What decides a minibinder's predicted fit on a SnoaL-like domain?

The feature that stands out at this site is a tryptophan on an open β-strand of the target, with an arginine, a histidine and a leucine just before it and a glutamine just after. A binder here has to deal with a large aromatic ring, and it can also reach the strand's backbone. The target is a SnoaL-like domain-containing protein from Actinomycetes, and the binder is a 75-residue minibinder made of helices. All of this is computed: the structures and the outcomes both come from a model's own judgement of the interface, and nothing was measured at the bench.

Target sequence: MSTPPTTVLDRYVGLADRVVTDPAILETELANIFAPDATVDIAGTPVTGFPAILGFYRRFITMFADSRHLWQTTVDPDGTLRAEWAASFRTPDGRLGVVAGVETAELDEGGLIVSLVNTYTVPPSVRR
Starting binder sequence: MSNLSPEERALRIFFSLMRKQNGEPFSEKGGDEIKADFFKGFKEQPGEALRAFVRIAIANTDDEEERELLKELLQ

Modelled complex:
């Protein structure tokens, strides 16, 4: 037995590789992950509300042609979800890179993410 | 197999864990080109990136021999 039942944060991290090659699923999948009034802070610039979140991710995923994530989630005593993650990626112009970070997610009573914060531990490195 | 470098053995572990986590079947699109990109990314990036992957893999693997191999990569 390798992993516990999938959490909403696992679905969020796992979505990342799928949407890069299939952006059409992004809106539907994010609507099942984020509360309508959620805040997302990936790199110190928060966005609030589903339309802004969707717009942010639509732009964000254009920076990658392919990616693969590996991650491990845990649940804090107060119910906050935490994921340590790492990924390898390729840009549309063929450049390769790696990135890693820690994400924390606070949930509403319905189990949707109301606050997501990412802190990079290995910032995205783009050669040249 | 037995002639793989430590990095190549770690890469096989990473892909095995990613498959379990993503549930994606292997396909031609997920074949040698993606593995080659992944491997090259490791070689071109600072050791901090490799350490992050290794630490996460240690937390995810159920195999004690794999865990020990990964721990050796952390120095």
């Amino acid at each position: 037995m390798s992993t516990p039942p999938t959490t909403v944060l696992d679905r969020y991290v796992g979505l990342a590789d799928r949407v890069v090659t299939d952006p059409a699923i992004l809106e539907t999948e994010l609507a099942n992950i984020f509360a309508p009034d959620a805040t997302v802070d990936i790199a110190g610039t928060p966005v609030t509300g589903f339309p802004a979140i969707l717009g942010f991710y639509r732009r964000f995923i254009t920076m990658f042609a392919d990616s693969r994530h590996l991650w491990q989630t845990t649940v804090d005593p107060d119910g906050t979800l935490r994921a340590e993650w790492a990924a390898s990626f390729r840009t549309p112009d063929g450049r390769l890179g790696v990135v890693a970070g820690v994400e924390t997610a606070e949930l509403d009573e319905g189990g949707l993410i109301v606050s997501l914060v990412n802190t990079y531990t290995v910032p995205p490195s783009v050669r040249r | 197999m037995s002639n793989l470098s430590p990095e190549e053995r770690a890469l096989r572990i990473f892909f095995s864990l990613m498959r379990k986590q993503n549930g994606e079947p292997f396909s031609e699109k997920g074949g040698d080109e993606i593995k080659a990109d992944f491997f090259k990314g490791f070689k071109e990036q600072p050791g901090e990136a490799l350490r992050a992957f290794v630490r996460i893999a240690i937390a995810n693997t159920d195999d004690e021999e794999e865990r020990e191999l990964l721990k050796e990569l952390l120095q």

In target numbering, that strand runs Arg68, His69, Leu70, Trp71, Gln72. Beside it sit Glu84, Trp85, Ala86, Ala87, Ser88 and Arg90, then Leu96 and Val98, with Arg127 in a loop near the end of the chain. So the surface is a greasy middle with charged residues around it.

The starting binder met it with three helices. From helix 1, Met18 covered Arg68, His69 and Leu70, while the side chain of Gln21 hydrogen-bonded to the backbone of Trp71 and lay against its ring. From helix 2, Asp37 formed a salt bridge with Arg90, Glu44 formed one with Arg127, and Phe38 sat on Ser88. Helix 3 supplied Phe53 over Leu70, Ala86 and Ala87, Ile56 over Leu70, Trp71, Glu84, Trp85 and Ala86, Arg55 in a salt bridge with Glu84, and Asn60 at Gln72. This was the first reference. Each variant below was compared with the reference of its moment.

The first variant carried E48V, near the start of helix 3. It was predicted to impair binding, so the reference stayed as it was. Glu48 had only brushed the target's Thr121 and Val122, and the model did not settle on a reliable position for the valine. A greasy side chain near a target valine sounds reasonable, and the contacts don't explain why it ranked lower.

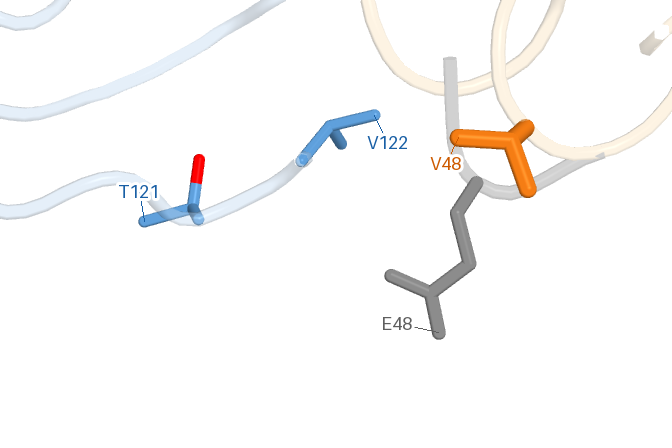
Close-up of E48V laid onto the earlier design's pose, with the old side chain in gray, the new one in orange and the target's Thr121 and Val122 in blue. The close-ups each come from a single predicted structure, whose polar contacts are dashed; the description keeps to bonds found in a majority of the models.

Next came N60R, on helix 3 where the binder meets the end of the tryptophan strand. This mutation was predicted to improve binding, and the variant became the new reference. Asn60 had hydrogen-bonded to the backbone of the target's Trp71 and to Gln72, and had also rested on Gln72. Arg60 kept the bond to the Trp71 backbone and the packing on Gln72, but lost the hydrogen bond to Gln72. On paper that is one contact fewer, so the contact list doesn't account for the gain. The longer side chain may simply have suited this edge better.

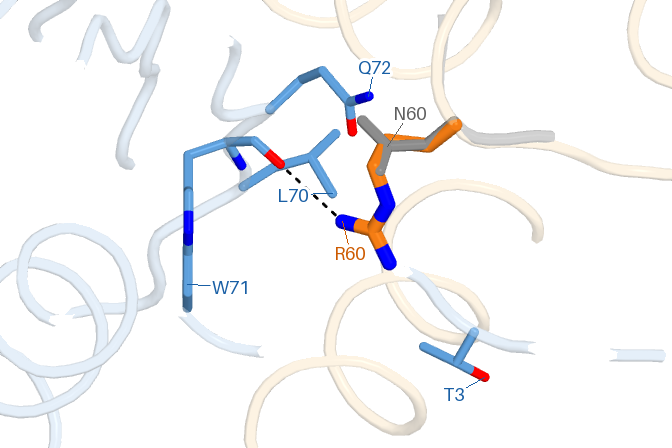
Close-up of N60R with the target's Thr3, Leu70, Trp71 and Gln72.

A double variant followed: E33W on helix 2 together with I56M on helix 3. A large predicted loss resulted, and the N60R design remained the reference. Glu33 had been only lightly in touch with the target's Arg90, whereas Ile56 sat in the middle of the interface against Leu70, Trp71, Glu84, Trp85 and Ala86. Neither new side chain was placed with confidence, so there are no new contacts to compare. Swapping an acid for a bulky ring near an arginine and altering a central greasy contact are both plausible causes, but the two were never separated.

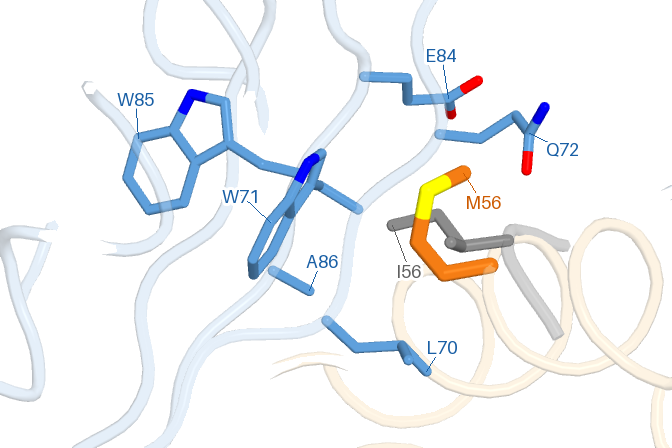
Close-up of I56M with the target's Leu70, Trp71, Gln72, Glu84, Trp85 and Ala86.

A49G trimmed a small residue on helix 3 that had rested on the target's Val98. The prediction hardly moved, and the reference was kept. Gly49 only grazed Val98 and Val122. Elsewhere, the binder's Asp37 traded its salt bridge with Arg90 for one with Arg127, and Phe53 picked up Ser88 and Val98, while Glu44 lost its packing on Arg127 and Arg60 its bond to the Trp71 backbone. These gains and losses may have roughly cancelled out. Either way, the methyl group of Ala49 did not look essential.

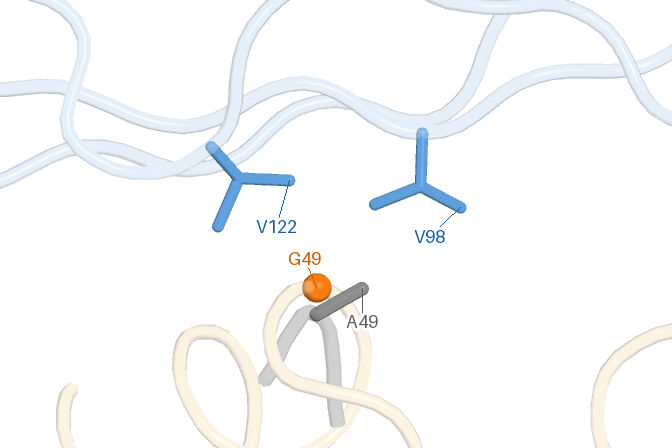
Close-up of A49G with the target's Val98 and Val122.

In the loop between helices 1 and 2, F26T replaced an aromatic ring with a small polar side chain. Predicted binding was about level with the reference, which did not change. Phe26 had lain against the target's Arg68, and Thr26 made no lasting contact at all. Losing a ring at no visible cost suggests that this contact at the rim contributed little.

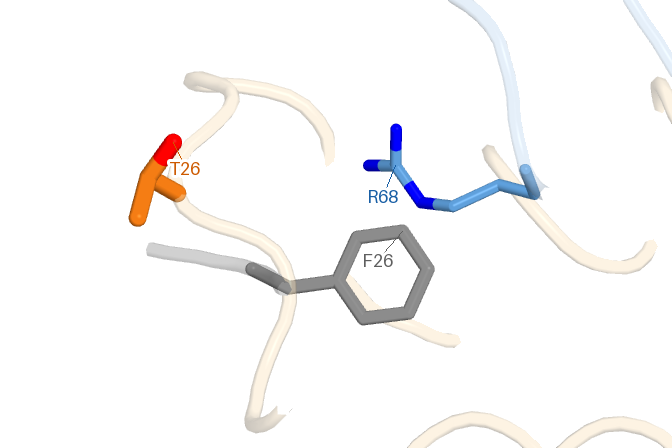
Close-up of F26T with the target's Arg68.

The next variant combined F38Y on helix 2 with A49L on helix 3. It was expected to be a much weaker binder, and the reference held. Before the change, Phe38 sat on the target's Ser88 and Ala49 on Val98. Afterwards the model was unsure where either new side chain went. Since glycine had been tolerated at 49, the extra bulk of leucine is a reasonable suspect, but this pair cannot assign the blame.

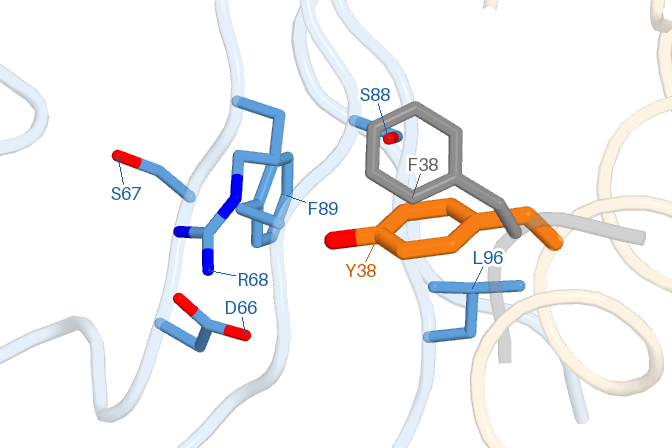
Close-up of F38Y with the target's Asp66, Ser67, Arg68, Ser88, Phe89 and Leu96.

D37W and F38Y, neighbors on helix 2, were then changed together. This variant was predicted to weaken binding, so it was not carried forward. Asp37 had paired with the target's Arg90 and touched Leu96. Trp37 covered Leu96, Val98 and Arg127 instead, which is more surface but no salt bridge. Tyr38 stayed on Ser88 and added a hydrogen bond to it, while the binder's Ile34 came off Arg68. The lost charge pair may have mattered, though the tyrosine changed at the same time.

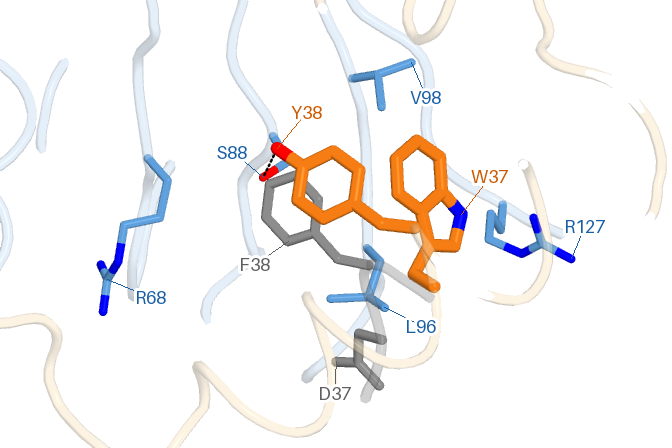
Close-up of D37W and F38Y, with the old binder laid onto the new pose and the target's Arg68, Ser88, Leu96, Val98 and Arg127 shown.

Another pair joined F38L on helix 2 to A52Y on helix 3. The predicted loss was large, and the reference stood. Leu38 still packed on the target's Ser88. Tyr52 took up far more room than Ala52, which had only skimmed Ala86 and Ala100, and it now pressed on Ala100, Thr121 and Val122. The binder's Leu17 gained Leu70, but Lys40 ended up close to Arg127, two positive charges near each other. Forcing a large ring into a spot that had held alanine could have upset the fit, although F38L may share the responsibility.

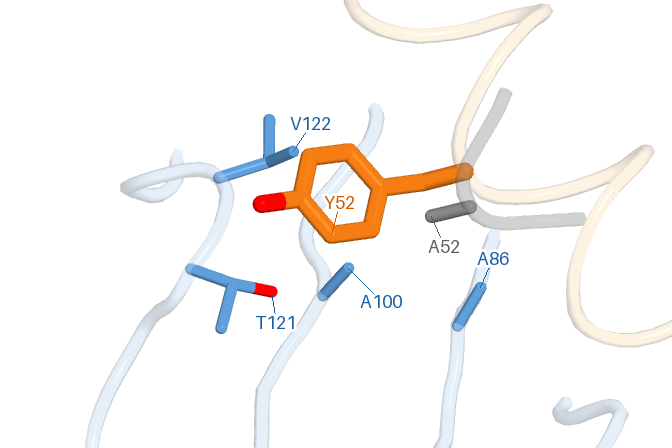
Close-up of A52Y with the target's Ala86, Ala100, Thr121 and Val122.

Q21G on helix 1 and F53N on helix 3 were introduced in one variant, and it too was expected to bind far more weakly than the reference, which was retained. The mutations removed the side chain that bonded to the backbone of the target's Trp71 and the ring that covered Leu70, Ala86 and Ala87. Neither replacement was placed reliably. Both original side chains looked useful, so the pair alone says nothing about which loss weighed more.

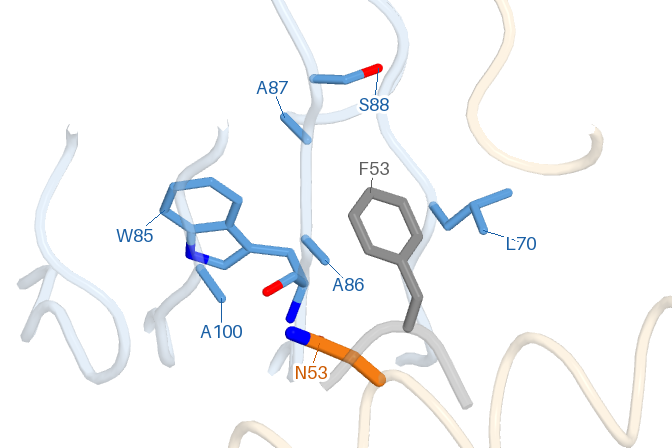
Close-up of F53N with the target's Leu70, Trp85, Ala86, Ala87, Ser88 and Ala100.

F38Y was also made on its own. It was predicted to impair binding, and the reference was unchanged. Tyr38 kept the contact with the target's Ser88, added Leu96 and formed a hydrogen bond to Asp66. The binder's Ala49 gained Val122, while Ile34 lost Arg68. More listed contacts did not bring a better prediction here. One inference is that the added polar hydroxyl fitted this spot less well than a plain phenylalanine ring.

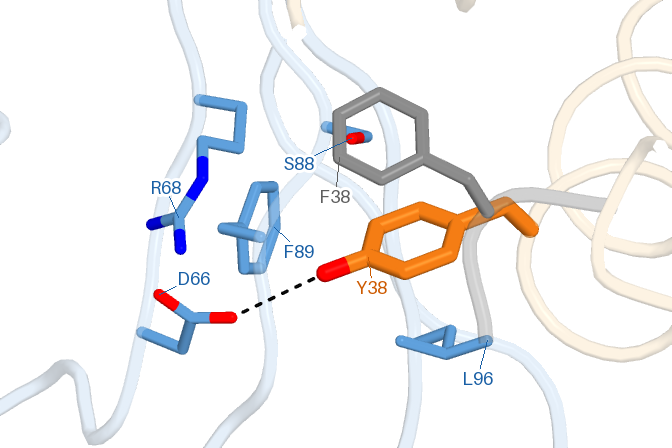
Close-up of F38Y alone with the target's Asp66, Arg68, Ser88, Phe89 and Leu96.

F53I, on helix 3, kept a greasy side chain but gave up the aromatic ring. The result was a predicted loss, and the reference remained. Phe53 had covered the target's Leu70, Ala86 and Ala87; Ile53 just touched Ala86. The whole binder shifted, costing Met18 its contact with His69, Asp37 its salt bridge with Arg90 and Glu44 its packing on Arg127. New contacts appeared too, including a hydrogen bond from Asn22 to the backbone of His69. The smaller side chain probably filled this greasy patch less well.

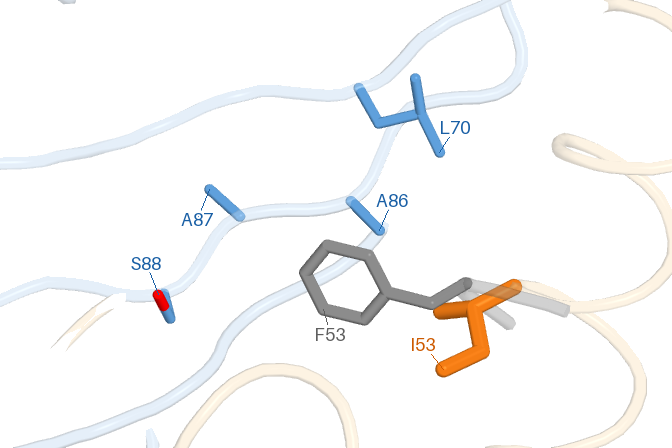
Close-up of F53I with the target's Leu70, Ala86, Ala87 and Ser88.

With Q21M, the helix 1 glutamine was changed by itself to a greasy residue of similar length. Binding was predicted to be far weaker, leaving the reference in place. Gln21 had bonded to the backbone of the target's Trp71 and rested on its ring, and Met21 held no steady contact with the target. Met18 also lost His69 and Ile34 lost Arg68, while Asn22 gained a bond to the backbone of His69. The likeliest reason is that methionine cannot replace the hydrogen bond glutamine made.

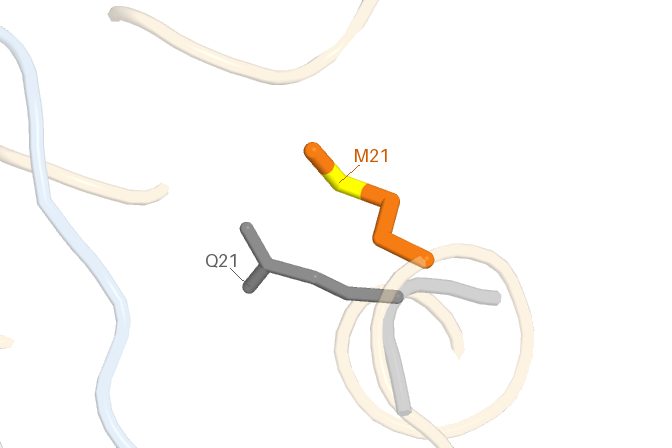
Close-up of Q21M, with the old binder laid onto the new pose and no target residue close enough to be drawn.

F53H put a smaller, more polar ring at the same helix 3 position. This variant was expected to be a weaker binder, and the reference carried on. His53 still lay on the target's Ala86 and Ala87 but no longer reached Leu70. Phe14 picked up Leu70 and Ala49 picked up Val122, yet Met18 lost His69, Ile34 lost Arg68 and Glu44 lost its packing on Arg127. An aromatic ring alone was apparently not enough; a polar one suits a greasy patch poorly.

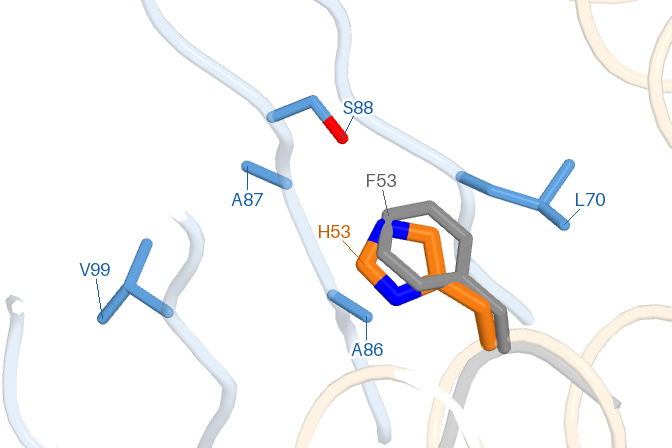
Close-up of F53H with the target's Leu70, Ala86, Ala87, Ser88 and Val99.

F38Q on helix 2 was paired with Q45M in the loop after it. Together they were predicted to weaken binding, so the reference did not move. Gln38 only skimmed the target's Asp66, Arg90 and Leu96 and gave up Ser88. Met45 held on to Val98 but lost Arg127. Losing the phenylalanine fits the result, but Q45M was not tested separately.

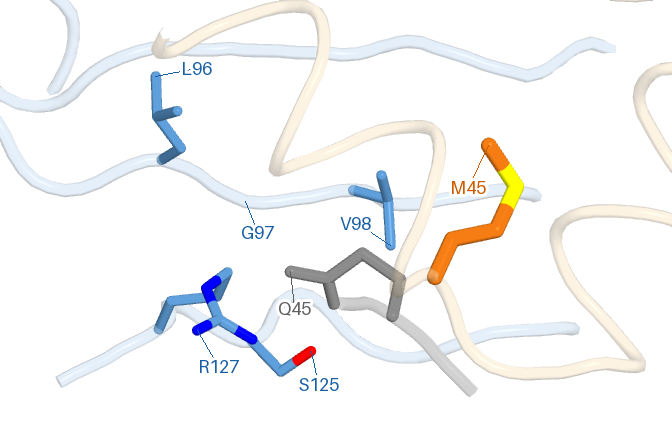
Close-up of Q45M with the target's Leu96, Gly97, Val98, Ser125 and Arg127.

P25W placed a large ring in the loop after helix 1. Little changed in the prediction, and the reference was kept. Pro25 had barely met the target's Arg68, while Trp25 lay on Arg18. The added contact at the edge seems to have been worth little overall.

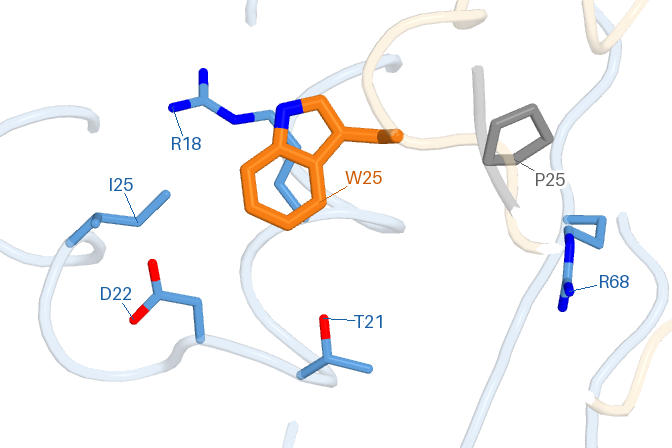
Close-up of P25W with the target's Arg18, Thr21, Asp22, Ile25 and Arg68.

The next variant held F14I on helix 1 and P25A in the loop. It was predicted to strengthen binding and became the new reference. Ile14 grazed the target's Leu70 much as Phe14 had. Ala25 did more than the proline: it packed on Asp17, and its backbone hydrogen-bonded to Arg68. Arg60 exchanged its bond to the Trp71 backbone for one to Gln72. The new loop contacts are a plausible source of the gain, but the two mutations were not separated.

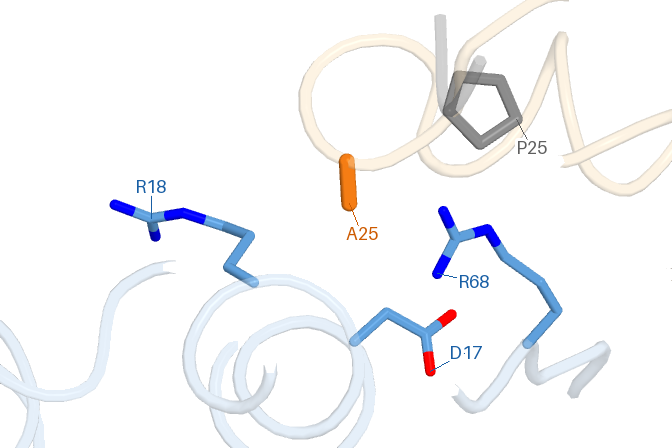
Close-up of P25A with the target's Asp17, Arg18 and Arg68.

Starting from that design, Q21L on helix 1 and A25M in the loop were made together. The variant was predicted to bind far more weakly, and the reference stood. Leu21 packed on the target's Leu70 and Trp71 but had no hydrogen bond to the Trp71 backbone. Met25 packed on Arg68, without the contact to Asp17 or the backbone bond to Arg68. Asn22 also let go of the Gly14 backbone and Trp71. As with Q21M, the missing glutamine bond is a likely factor, though A25M may have added to the loss.

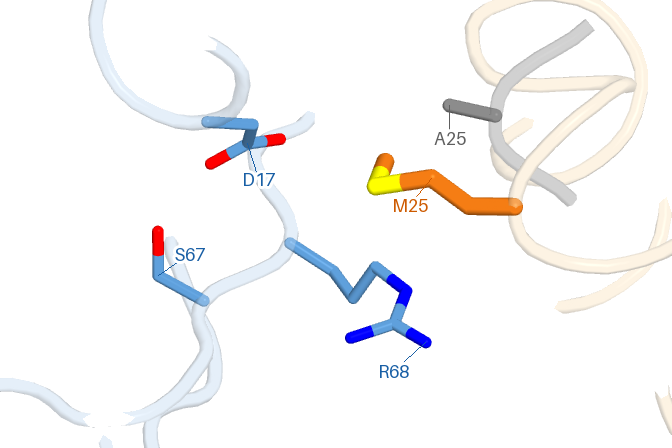
Close-up of A25M, with the old binder laid onto the new pose and the target's Asp17, Ser67 and Arg68 shown.

The best design overall was therefore the one carrying N60R, F14I and P25A. It was predicted to be a far stronger binder than the starting design, and its modelled interface was confident.

Final binder sequence: MSNLSPEERALRIIFSLMRKQNGEAFSEKGGDEIKADFFKGFKEQPGEALRAFVRIAIARTDDEEERELLKELLQ

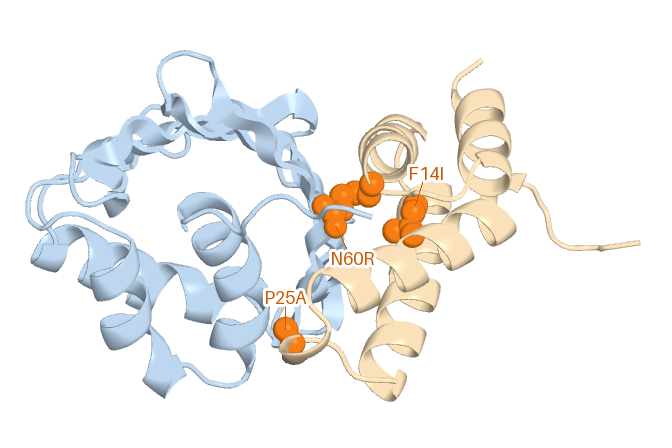
The whole final complex, with the target in pale blue, the binder in pale orange and the side chains that differ from the start as orange spheres.

What did this target want from a binder, as far as the predictions go? The clearest answer was at position 21, facing Trp71. They favored glutamine, which both bonds to the strand's backbone and rests on the ring. Methionine alone brought a large predicted loss, and the variants with glycine or leucine there also fell far, each alongside a second mutation.

Position 53 called for a large, greasy aromatic to cover Leu70, Ala86 and Ala87. Isoleucine and histidine each did worse alone. Position 38, by Ser88, favored phenylalanine: tyrosine alone was worse, and the variants with leucine or glutamine lost ground in company. At position 60, by Gln72, arginine was preferred to asparagine, for reasons the contacts leave open.

Around the rim, the final model set acids against the target's arginines, with Glu33 and Asp37 at Arg90 and Glu44 at Arg127, and put Arg55 against Glu84. That is sensible charge matching and worth keeping, but no variant tested any of these pairs cleanly. The same caution applies to Ile56, which was changed only alongside E33W, and to Met18, which was never changed.

Some positions were forgiving. Position 49 accepted glycine, 26 accepted threonine, and 25 accepted tryptophan, with alanine there belonging to a pair that gained. The things to avoid, on these predictions, are losing the glutamine at 21, shrinking or polarizing the ring at 53, and replacing Glu48 with valine. Bulk at 49 or 52 deserves suspicion too, though it was only seen together with changes at 38. Finally, a longer contact list was no guarantee of a better prediction, as F38Y showed.